# Reading a binder interface on an ATP synthase subunit domain

This site poses a mixed chemical problem. The target, the N-terminal domain of an ATP synthase F1 delta/epsilon subunit from the Parcubacteria group, presents greasy side chains (Leu13, Phe14, Val56, Ile60) among charged ones (Lys11, Glu15, Glu57, Lys61). A binder has to cover the first, answer the second, and meet the strand's backbone.

The binder is a nanobody, numbered sequentially along its chain. Every structure and ranking here is computed by a prediction model; nothing has been measured at the bench.

Target sequence: MLRLIVAQVDKTLFEGEITQVTCPGEMGDLTVLSHHAPLVTPLRAGELKIVDHEGVETYIKVTGGILEVGSNTATILL

Starting nanobody: QVQLQESGGGLVQAGGSLRLSCAASGRTSSIKEIGWFRQAPGKEREFVAAIHWTLDITKYVDSVKGRFTISRDNSKNTVYLEMNSLKPEDTAVYYCGADLSSPGSGVGEEIYAYWGQGTQVTVSS

Here is the predicted structure of the unmutated complex.
Amino acid sequence: MLRLIVAQVDKTLFEGEITQVTCPGEMGDLTVLSHHAPLVTPLRAGELKIVDHEGVETYIKVTGGILEVGSNTATILL
Amino acid sequence: QVQLQESGGGLVQAGGSLRLSCAASGRTSSIKEIGWFRQAPGKEREFVAAIHWTLDITKYVDSVKGRFTISRDNSKNTVYLEMNSLKPEDTAVYYCGADLSSPGSGVGEEIYAYWGQGTQVTVSS
């Protein structure tokens, strides 16, 4: 499982355990799963797609941001 | 206090379309999220889709993704579920519920405080 937080300056838009998140990276879409190597990358305008362990898909429109992947965690700052 | 009223159900042939409406009244400014659930006879109520009351955040169960679209009209305090390419397994009573708590990752029925009376959708083969 992967712990995901999607936040703006003072507002959490999503927080929870997920199986994957697909993000609009500048080199194309990238998908983060558990055990993904650490990275920090900017995001372009697009849409986040979040899938949880029950198969529920959450879609969040974004205009940009930063993805940080670490210790079975992912943080997206918008 | 929030009141919810579903409408738009009916009988449709497989492959057809329906649009459900969920009209909210009362203290609607307290709503964080409106969700659609469905319950077939002899089964538990299951999550279908949800939309945040003010932000561009939507959720769908895997089985309806690409076929159902959830949307809202803020001027009417109404949430819509556009159901396309309907299948017999979509037959159920459809309920809308209002979540007044902070947004999160959960989709269980227990997080929804207020419910409508339901609208029947029947898809014939």

In the starting model, CDR2 residues Asp56 and Thr58 make backbone hydrogen bonds to target Lys61 and Tyr59, and framework Tyr60 makes one to Glu57. Ile57 rests on Ile60, while CDR3 residue Ser105 rests on Phe14. The reference is the best design so far, and each trial changes it.

## CDR2 beside Lys11 and Leu13, CDR3 beside Glu15

Q: What happens with Leu55Asn in CDR2 + Gly104Ala + Ser105Asn in CDR3?

A: The design ranks lower, so the reference stays. Leu55 only grazes target Lys11 and Leu13, and Asn55 loses even that. Asn105 trades contact with Phe14 for a side-chain hydrogen bond to the backbone of Glu15; Ala104 still just brushes Glu15. Asp56 loses its backbone bond to Lys61, which may outweigh the gain.

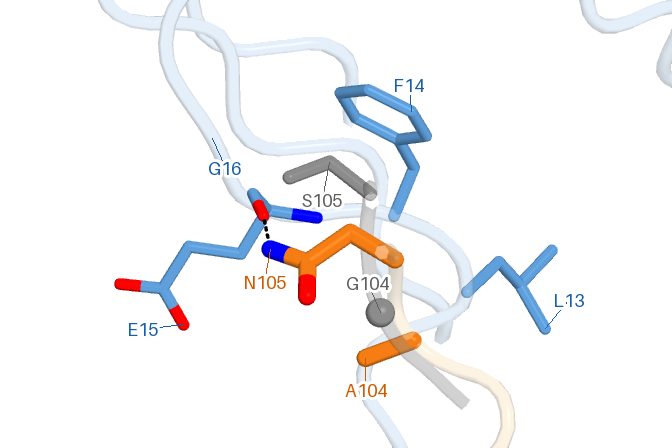
Gly104Ala and Ser105Asn in close-up, with old side chains gray, new ones orange, and target residues Leu13, Phe14, Glu15 and Gly16 blue. The close-ups each come from a single predicted structure, whose polar contacts are dashed; a bond that most other predictions lack is treated as absent in the text.

Q: And Asp56Asn + Ile57Val in CDR2, with Gly104Phe in CDR3?

A: This trial also ranks lower, and the reference is unchanged. Asn56 still lies against Lys61 but without the backbone hydrogen bond. Val57 keeps touching Ile60, though it is a smaller side chain than Ile. Phe104, for all its size, makes only slight contact with Glu15. The lost backbone bond is a plausible cause, but the three changes cannot be separated.

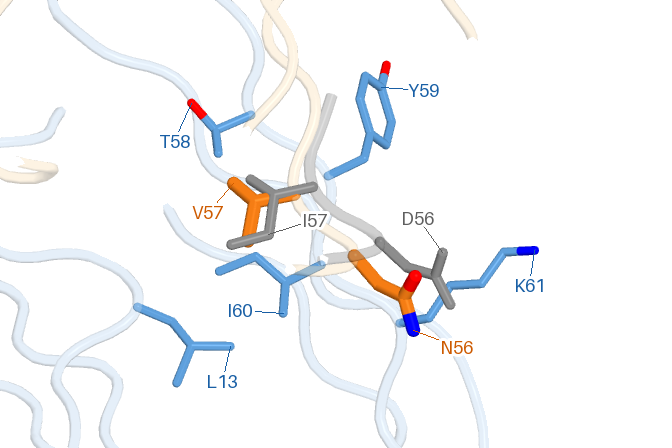
Asp56Asn and Ile57Val in close-up, with target residues Leu13, Thr58, Tyr59, Ile60 and Lys61.

Q: What do three neighbouring CDR2 changes do: Asp56Leu + Thr58Lys + Lys59Leu?

A: They rank far lower, and the reference holds. In the reference, Asp56 and Thr58 bond through their backbones to Lys61 and Tyr59, and Lys59 lies over Thr58 of the target. The model cannot place the changed design reliably, so no new contacts can be read and the cause stays open.

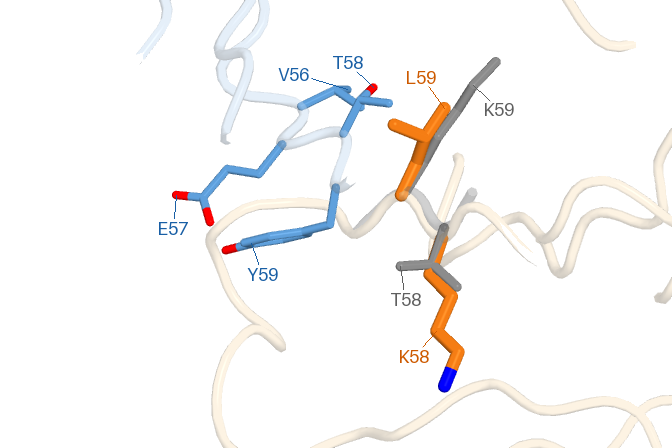
Thr58Lys and Lys59Leu, the variant laid onto the earlier design's pose, near target residues Val56, Glu57, Thr58 and Tyr59.

Q: What about Leu55Glu + Ile57Leu in CDR2, with Ser102Thr in CDR3?

A: This one ranks higher and becomes the reference, carrying all three changes. Glu55 forms a salt bridge with target Lys11 and rests on Lys11 and Leu13, where Leu55 had only light contact. Leu57 reaches Leu13 and Thr58 as well as Ile60. Residue 102 has no steady contact before or after. Opposite charges meeting at Lys11 probably help, though the trial doesn't isolate them.

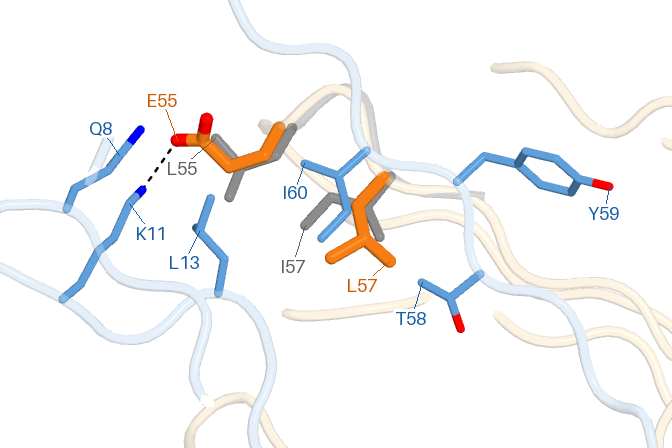
Leu55Glu and Ile57Leu in close-up, with target residues Gln8, Lys11, Leu13, Thr58, Tyr59 and Ile60.

## The CDR2 stretch facing Thr58 to Lys61

Q: From this new reference, what follows Asp56Thr + Leu57Phe in CDR2 + Ser105Asn in CDR3?

A: The result ranks far lower, and the reference stays. Asp56 holds Lys61, Leu57 covers Leu13, Thr58 and Ile60, and Ser105 lightly touches Phe14, Glu15 and Gly16. With the changes, the binder has no dependable position in the model. Phe57 is bulkier than Leu57 and may fit poorly, but that is only a guess.

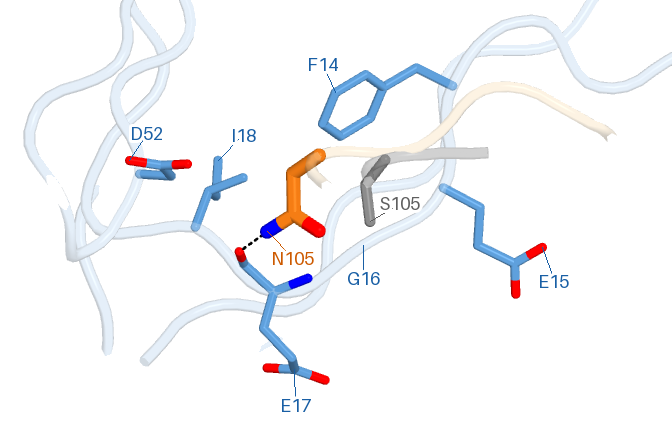
Ser105Asn in close-up, with target residues Phe14, Glu15, Gly16, Glu17, Ile18 and Asp52.

Q: How do Thr54Leu + Thr58Tyr in CDR2 and Ser105Tyr in CDR3 fare?

A: They rank lower, leaving the reference in place. Tyr58 keeps the backbone bond to Tyr59 and adds contact with it, plus a hydrogen bond to Glu47. Tyr105 settles on Glu15, but the light touches on Phe14 and Gly16 go, as does residue 54's on Lys11. The added contacts do not explain the lower rank.

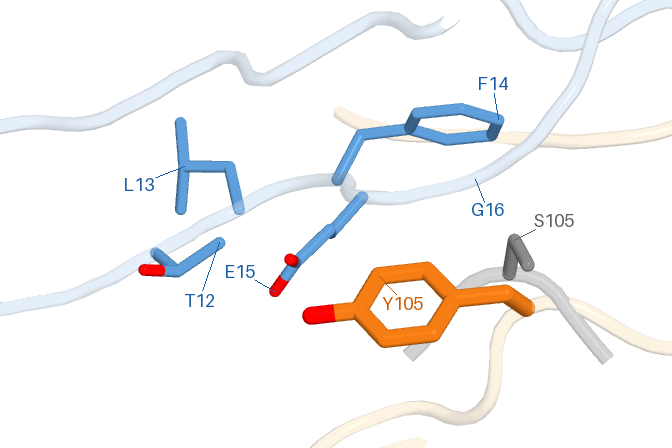
Ser105Tyr in close-up, with target residues Thr12, Leu13, Phe14, Glu15 and Gly16.

Q: What if only CDR2 changes, through Leu57Phe + Thr58Leu?

A: The design ranks far lower, and the reference is kept. Leu57 had been covering Leu13, Thr58 and Ile60, while Thr58 supplied a backbone bond to Tyr59. The model now finds no trustworthy arrangement, so the contacts cannot say which change matters more.

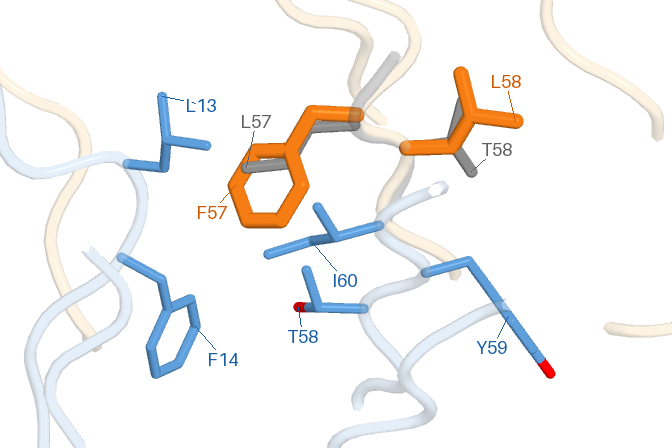
Leu57Phe and Thr58Leu, the variant laid onto the earlier design's pose, near target residues Leu13, Phe14, Thr58, Tyr59 and Ile60.

Q: What do Thr58Leu + Lys59His in CDR2 do alongside Ser105Tyr in CDR3?

A: Again the rank is far lower, and the reference survives. Before the changes, Thr58 bonds to Tyr59, Lys59 lies on the target's Thr58, and Ser105 makes faint contact around Glu15. Afterward the predicted placement is too uncertain to interpret. Leu58 is common to this trial and the last, but neither tests it alone.

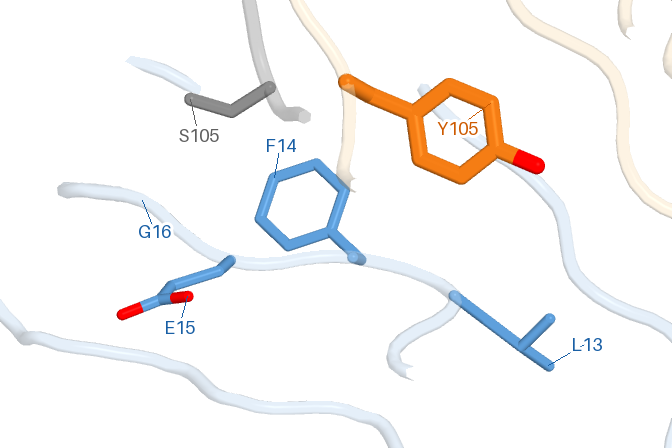
Ser105Tyr in close-up, with target residues Leu13, Phe14, Glu15 and Gly16.

Q: In CDR2, what comes of Glu55Asp + Asp56Asn + Leu57Arg?

A: It ranks far lower, so nothing is carried forward. Glu55 had its salt bridge with Lys11, Asp56 its backbone bond to Lys61, and Leu57 its greasy contacts. No firm pose emerges for the variant. A charged Arg57 probably suits the surroundings of Leu13 and Ile60 badly; Asp55 keeps the negative charge on a shorter side chain.

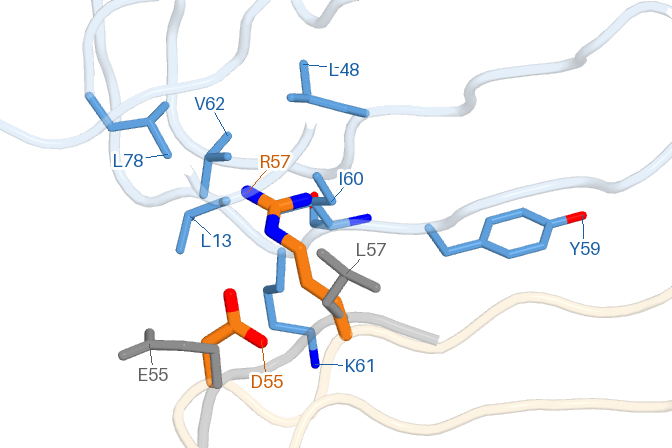
Glu55Asp and Leu57Arg, the variant laid onto the earlier design's pose, near target residues Leu13, Leu48, Tyr59, Ile60, Lys61, Val62 and Leu78.

Q: And Leu57Gln + Thr58Phe, both in CDR2?

A: This pair ranks far lower, and the reference stands. Leu57's contacts with Leu13, Thr58 and Ile60, and Thr58's backbone bond to Tyr59, can no longer be traced, because the model is unsure where the binder sits. Polar Gln57 is likely a weaker match for greasy neighbours, though Phe58 changes at the same time.

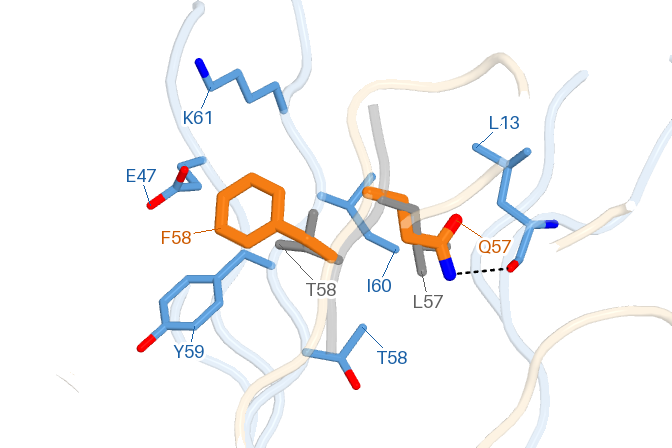
Leu57Gln and Thr58Phe in close-up, with target residues Leu13, Glu47, Thr58, Tyr59, Ile60 and Lys61.

## CDR2 backbone and its flanks, from Val56 to Lys61

Q: What is the effect of Asp56Tyr + Thr58Glu in CDR2, plus Val107Ala in CDR3?

A: The design ranks about level with the reference, which is retained. Tyr56 and Glu58 keep the backbone bonds to Lys61 and Tyr59, and Tyr56 still lies against Lys61. Ala107 only skims Glu54 and Val56, where Val107 had rested on Val56. Keeping both backbone bonds may be why so little changes.

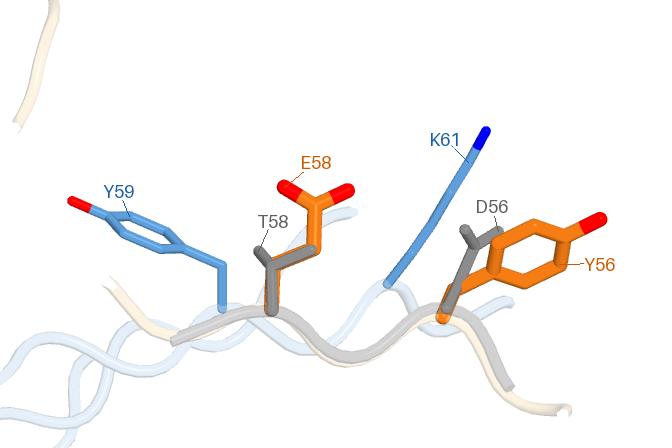
Asp56Tyr and Thr58Glu in close-up, with target residues Tyr59 and Lys61.

Q: What if Thr58Lys in CDR2 is joined by Ser105Arg in CDR3?

A: The pair ranks lower, with no change of reference. Lys58 preserves the backbone bond to Tyr59. Arg105 touches Glu15 only lightly and loses Ser105's slight contacts with Phe14 and Gly16. Opposite charge alone evidently does not give Arg105 a listed salt bridge with Glu15, and the contacts leave the size of the drop unexplained.

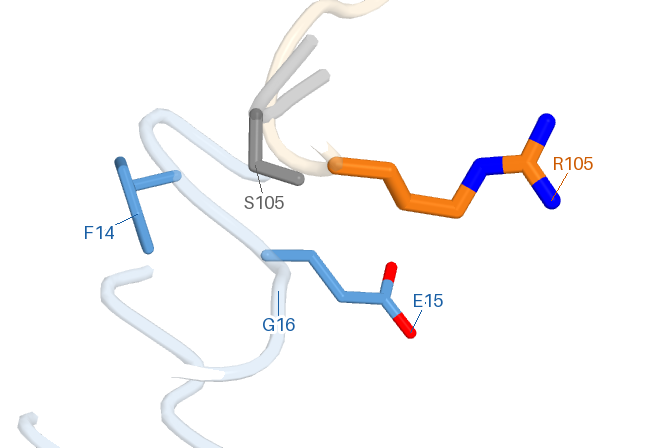
Ser105Arg in close-up, with target residues Phe14, Glu15 and Gly16.

Q: How does CDR2 respond to Glu55Val + Lys59Tyr?

A: It ranks far lower, and the reference remains. Glu55 had bridged to Lys11, and Lys59 had covered the target's Thr58; the variant has no reliable modelled position. Val55 cannot form a salt bridge with Lys11, a likely cost, but Tyr59 may contribute too.

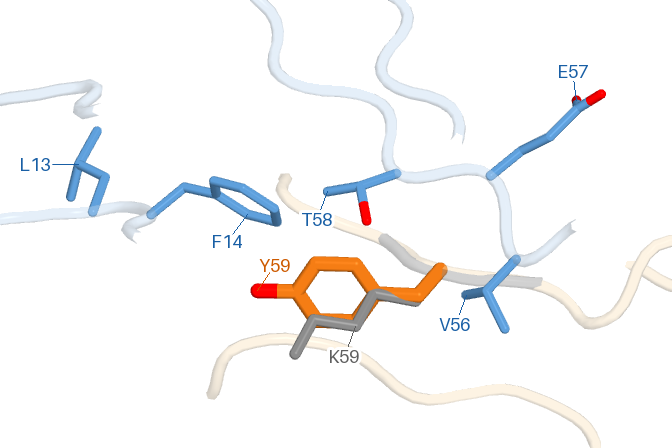
Lys59Tyr, the variant laid onto the earlier design's pose, near target residues Leu13, Phe14, Val56, Glu57 and Thr58.

Q: What do Asp56Tyr + Leu57Gly + Thr58Ile do together in CDR2?

A: They rank far lower, and the reference is untouched. The backbone bonds of residues 56 and 58 persist, but Gly57 merely grazes Tyr59 and Ile60. Framework Phe47 leaves Val56, and Tyr60 loses its bond to Glu57 and its contact with Tyr59. Removing Leu57's side chain is a probable cause, since Tyr56 was tolerated in an earlier combination.

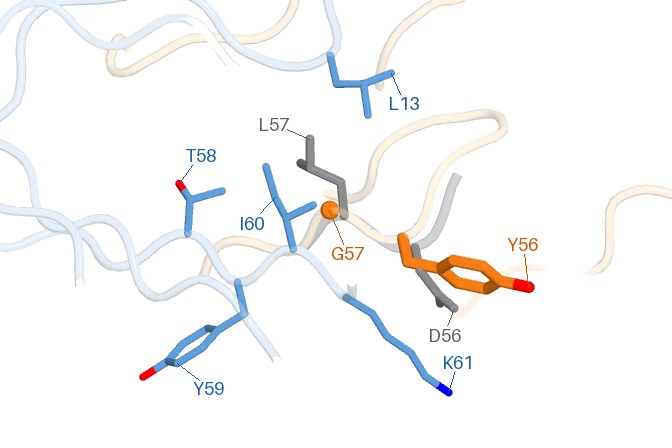
Asp56Tyr and Leu57Gly in close-up, with target residues Leu13, Thr58, Tyr59, Ile60 and Lys61.

Q: What about Leu57Tyr + Lys59Arg, also in CDR2?

A: This trial ranks lower, and the reference persists. Tyr57 keeps Leu57's contacts, adds Phe14, and makes a side-chain hydrogen bond to the backbone of Leu13. Arg59 still rests on the target's Thr58. However, Glu55 no longer lies against Lys11, so the larger side chain at 57 may disturb its neighbour.

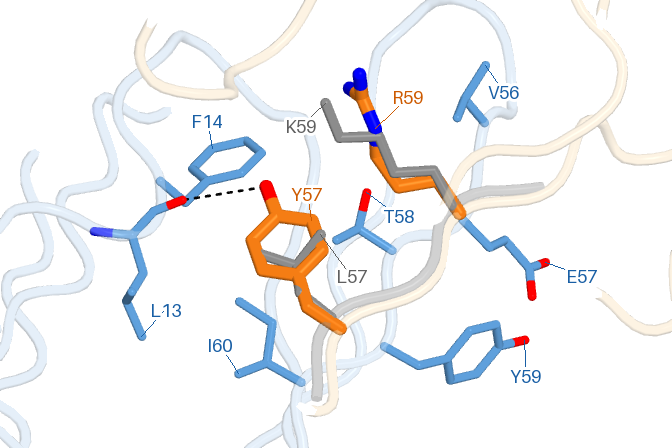
Leu57Tyr and Lys59Arg in close-up, with target residues Leu13, Phe14, Val56, Glu57, Thr58, Tyr59 and Ile60.

## Lys61 and the CDR3 loop over Thr12 to Glu15

Q: What follows Asp56Ser in CDR2 + Ser105Gly + Ile111Leu in CDR3?

A: The design ranks higher and becomes the new reference, with all three changes carried forward. Ser56 keeps both the backbone bond and the contact with Lys61. Gly105 replaces loose contacts with a backbone hydrogen bond to Glu15. Residue 111 has no steady target contact either way. The new backbone bond may contribute, but the trial cannot assign credit.

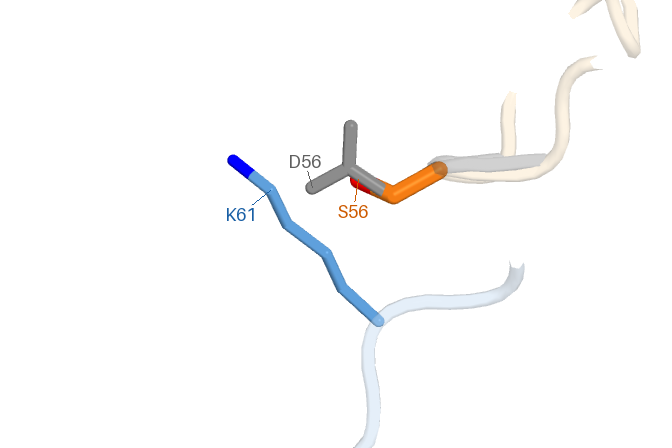
Asp56Ser in close-up, with target residue Lys61.

Q: On this reference, what do Glu55Gln + Ser56Ile + Leu57Tyr do in CDR2?

A: They rank far lower, and the reference stays. Uncharged Gln55 cannot replace the salt bridge with Lys11 and only skirts Lys61. Ile56 keeps its backbone bond to Lys61 and moves onto Leu13, while Tyr57 retains only Ile60. Gly104 gains a backbone bond to Leu13. Losing the charge pair probably hurts, alongside the other shifts.

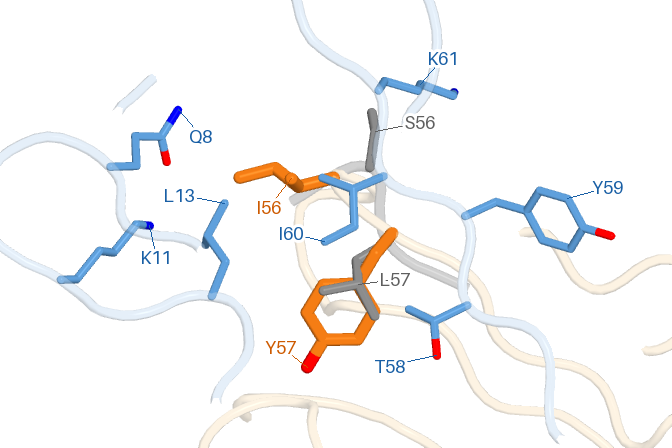
Ser56Ile and Leu57Tyr in close-up, with target residues Gln8, Lys11, Leu13, Thr58, Tyr59, Ile60 and Lys61.

Q: What if CDR3 alone takes Pro103Val + Gly104His + Val107Thr?

A: It ranks about even, and the reference is kept. Val103 gives up Pro103's contact with Thr12 for faint ones with Leu13 and Phe14. His104 touches Glu15 lightly, much as Gly104 did, and Thr107 still covers Val56. The modest contact changes fit the near-even result.

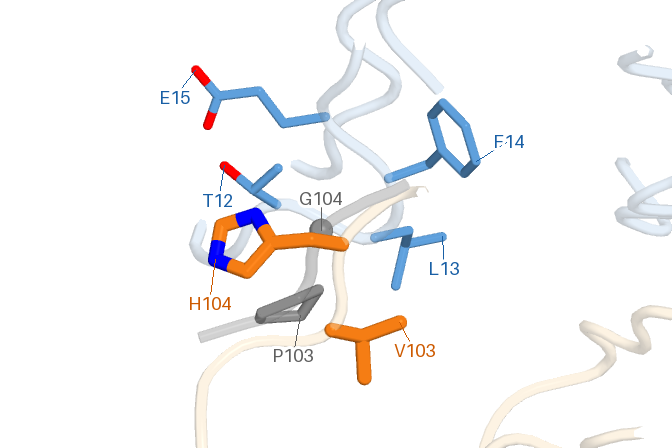
Pro103Val and Gly104His in close-up, with target residues Thr12, Leu13, Phe14 and Glu15.

Q: And Ser101Arg + Glu109Ala, again in CDR3?

A: The pair ranks higher and is carried forward. Neither residue has a steady target contact, before or after. Nearby, though, Thr102 now rests on Thr12, and Pro103 makes a backbone bond to Glu15. The benefit may therefore be indirect, through the loop, but the contacts do not show how.

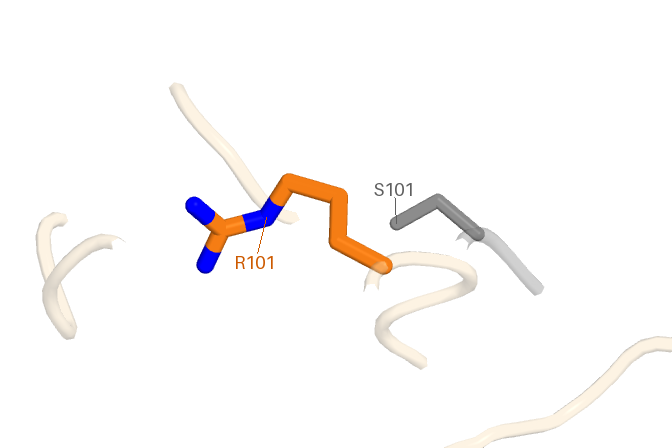
Ser101Arg in close-up, with no target residue near enough to be drawn.

## The whole interface

The last reference is the overall best and ranks far higher than the starting design in the predictions.

Final nanobody: QVQLQESGGGLVQAGGSLRLSCAASGRTSSIKEIGWFRQAPGKEREFVAAIHWTESLTKYVDSVKGRFTISRDNSKNTVYLEMNSLKPEDTAVYYCGADLRTPGGGVGAELYAYWGQGTQVTVSS

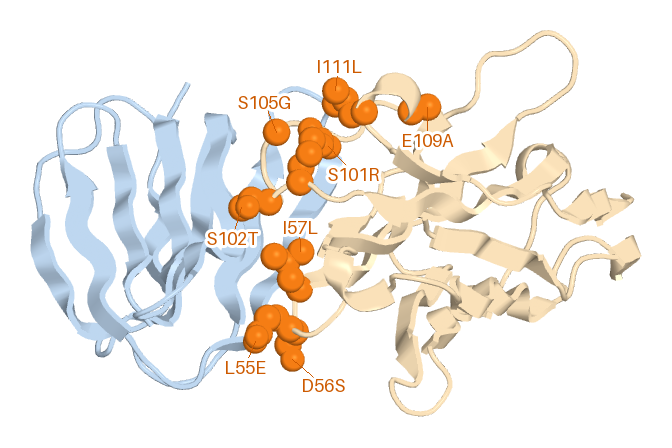
The whole final complex, with the target pale blue, the binder pale orange, and side chains that differ from the start shown as orange spheres.

What does this target want from a binder? The predictions favor a CDR2 that meets the strand through its backbone, at residue 56 to Lys61 and residue 58 to Tyr59, continued by framework Tyr60 to Glu57. Those bonds are not sufficient: some designs keep them and still rank lower.

Position 55 favors Glu, whose acid answers Lys11; Asn, Asp, Val and Gln all appear in lower-ranked combinations. Position 57 favors Leu, a medium-sized greasy side chain against Leu13 and Ile60. Avoid Arg, Gln, Gly or bulky aromatics there, with the caution that each came with other changes. Position 56 accepts Ser, and Tyr in one combination. At 58, Thr is the safest choice; Glu is tolerated once, while Leu appears only in far lower-ranked designs. Lys59 is best left alone.

In CDR3, position 105 favors small Gly over Asn, Tyr or Arg, again from mixed trials. Pro103 contacts Phe14 and Glu15 in the final model, and a modest side chain at 107, Val or Thr, covers Val56. Extra contacts by themselves are a poor guide: several trials gain them and still rank lower.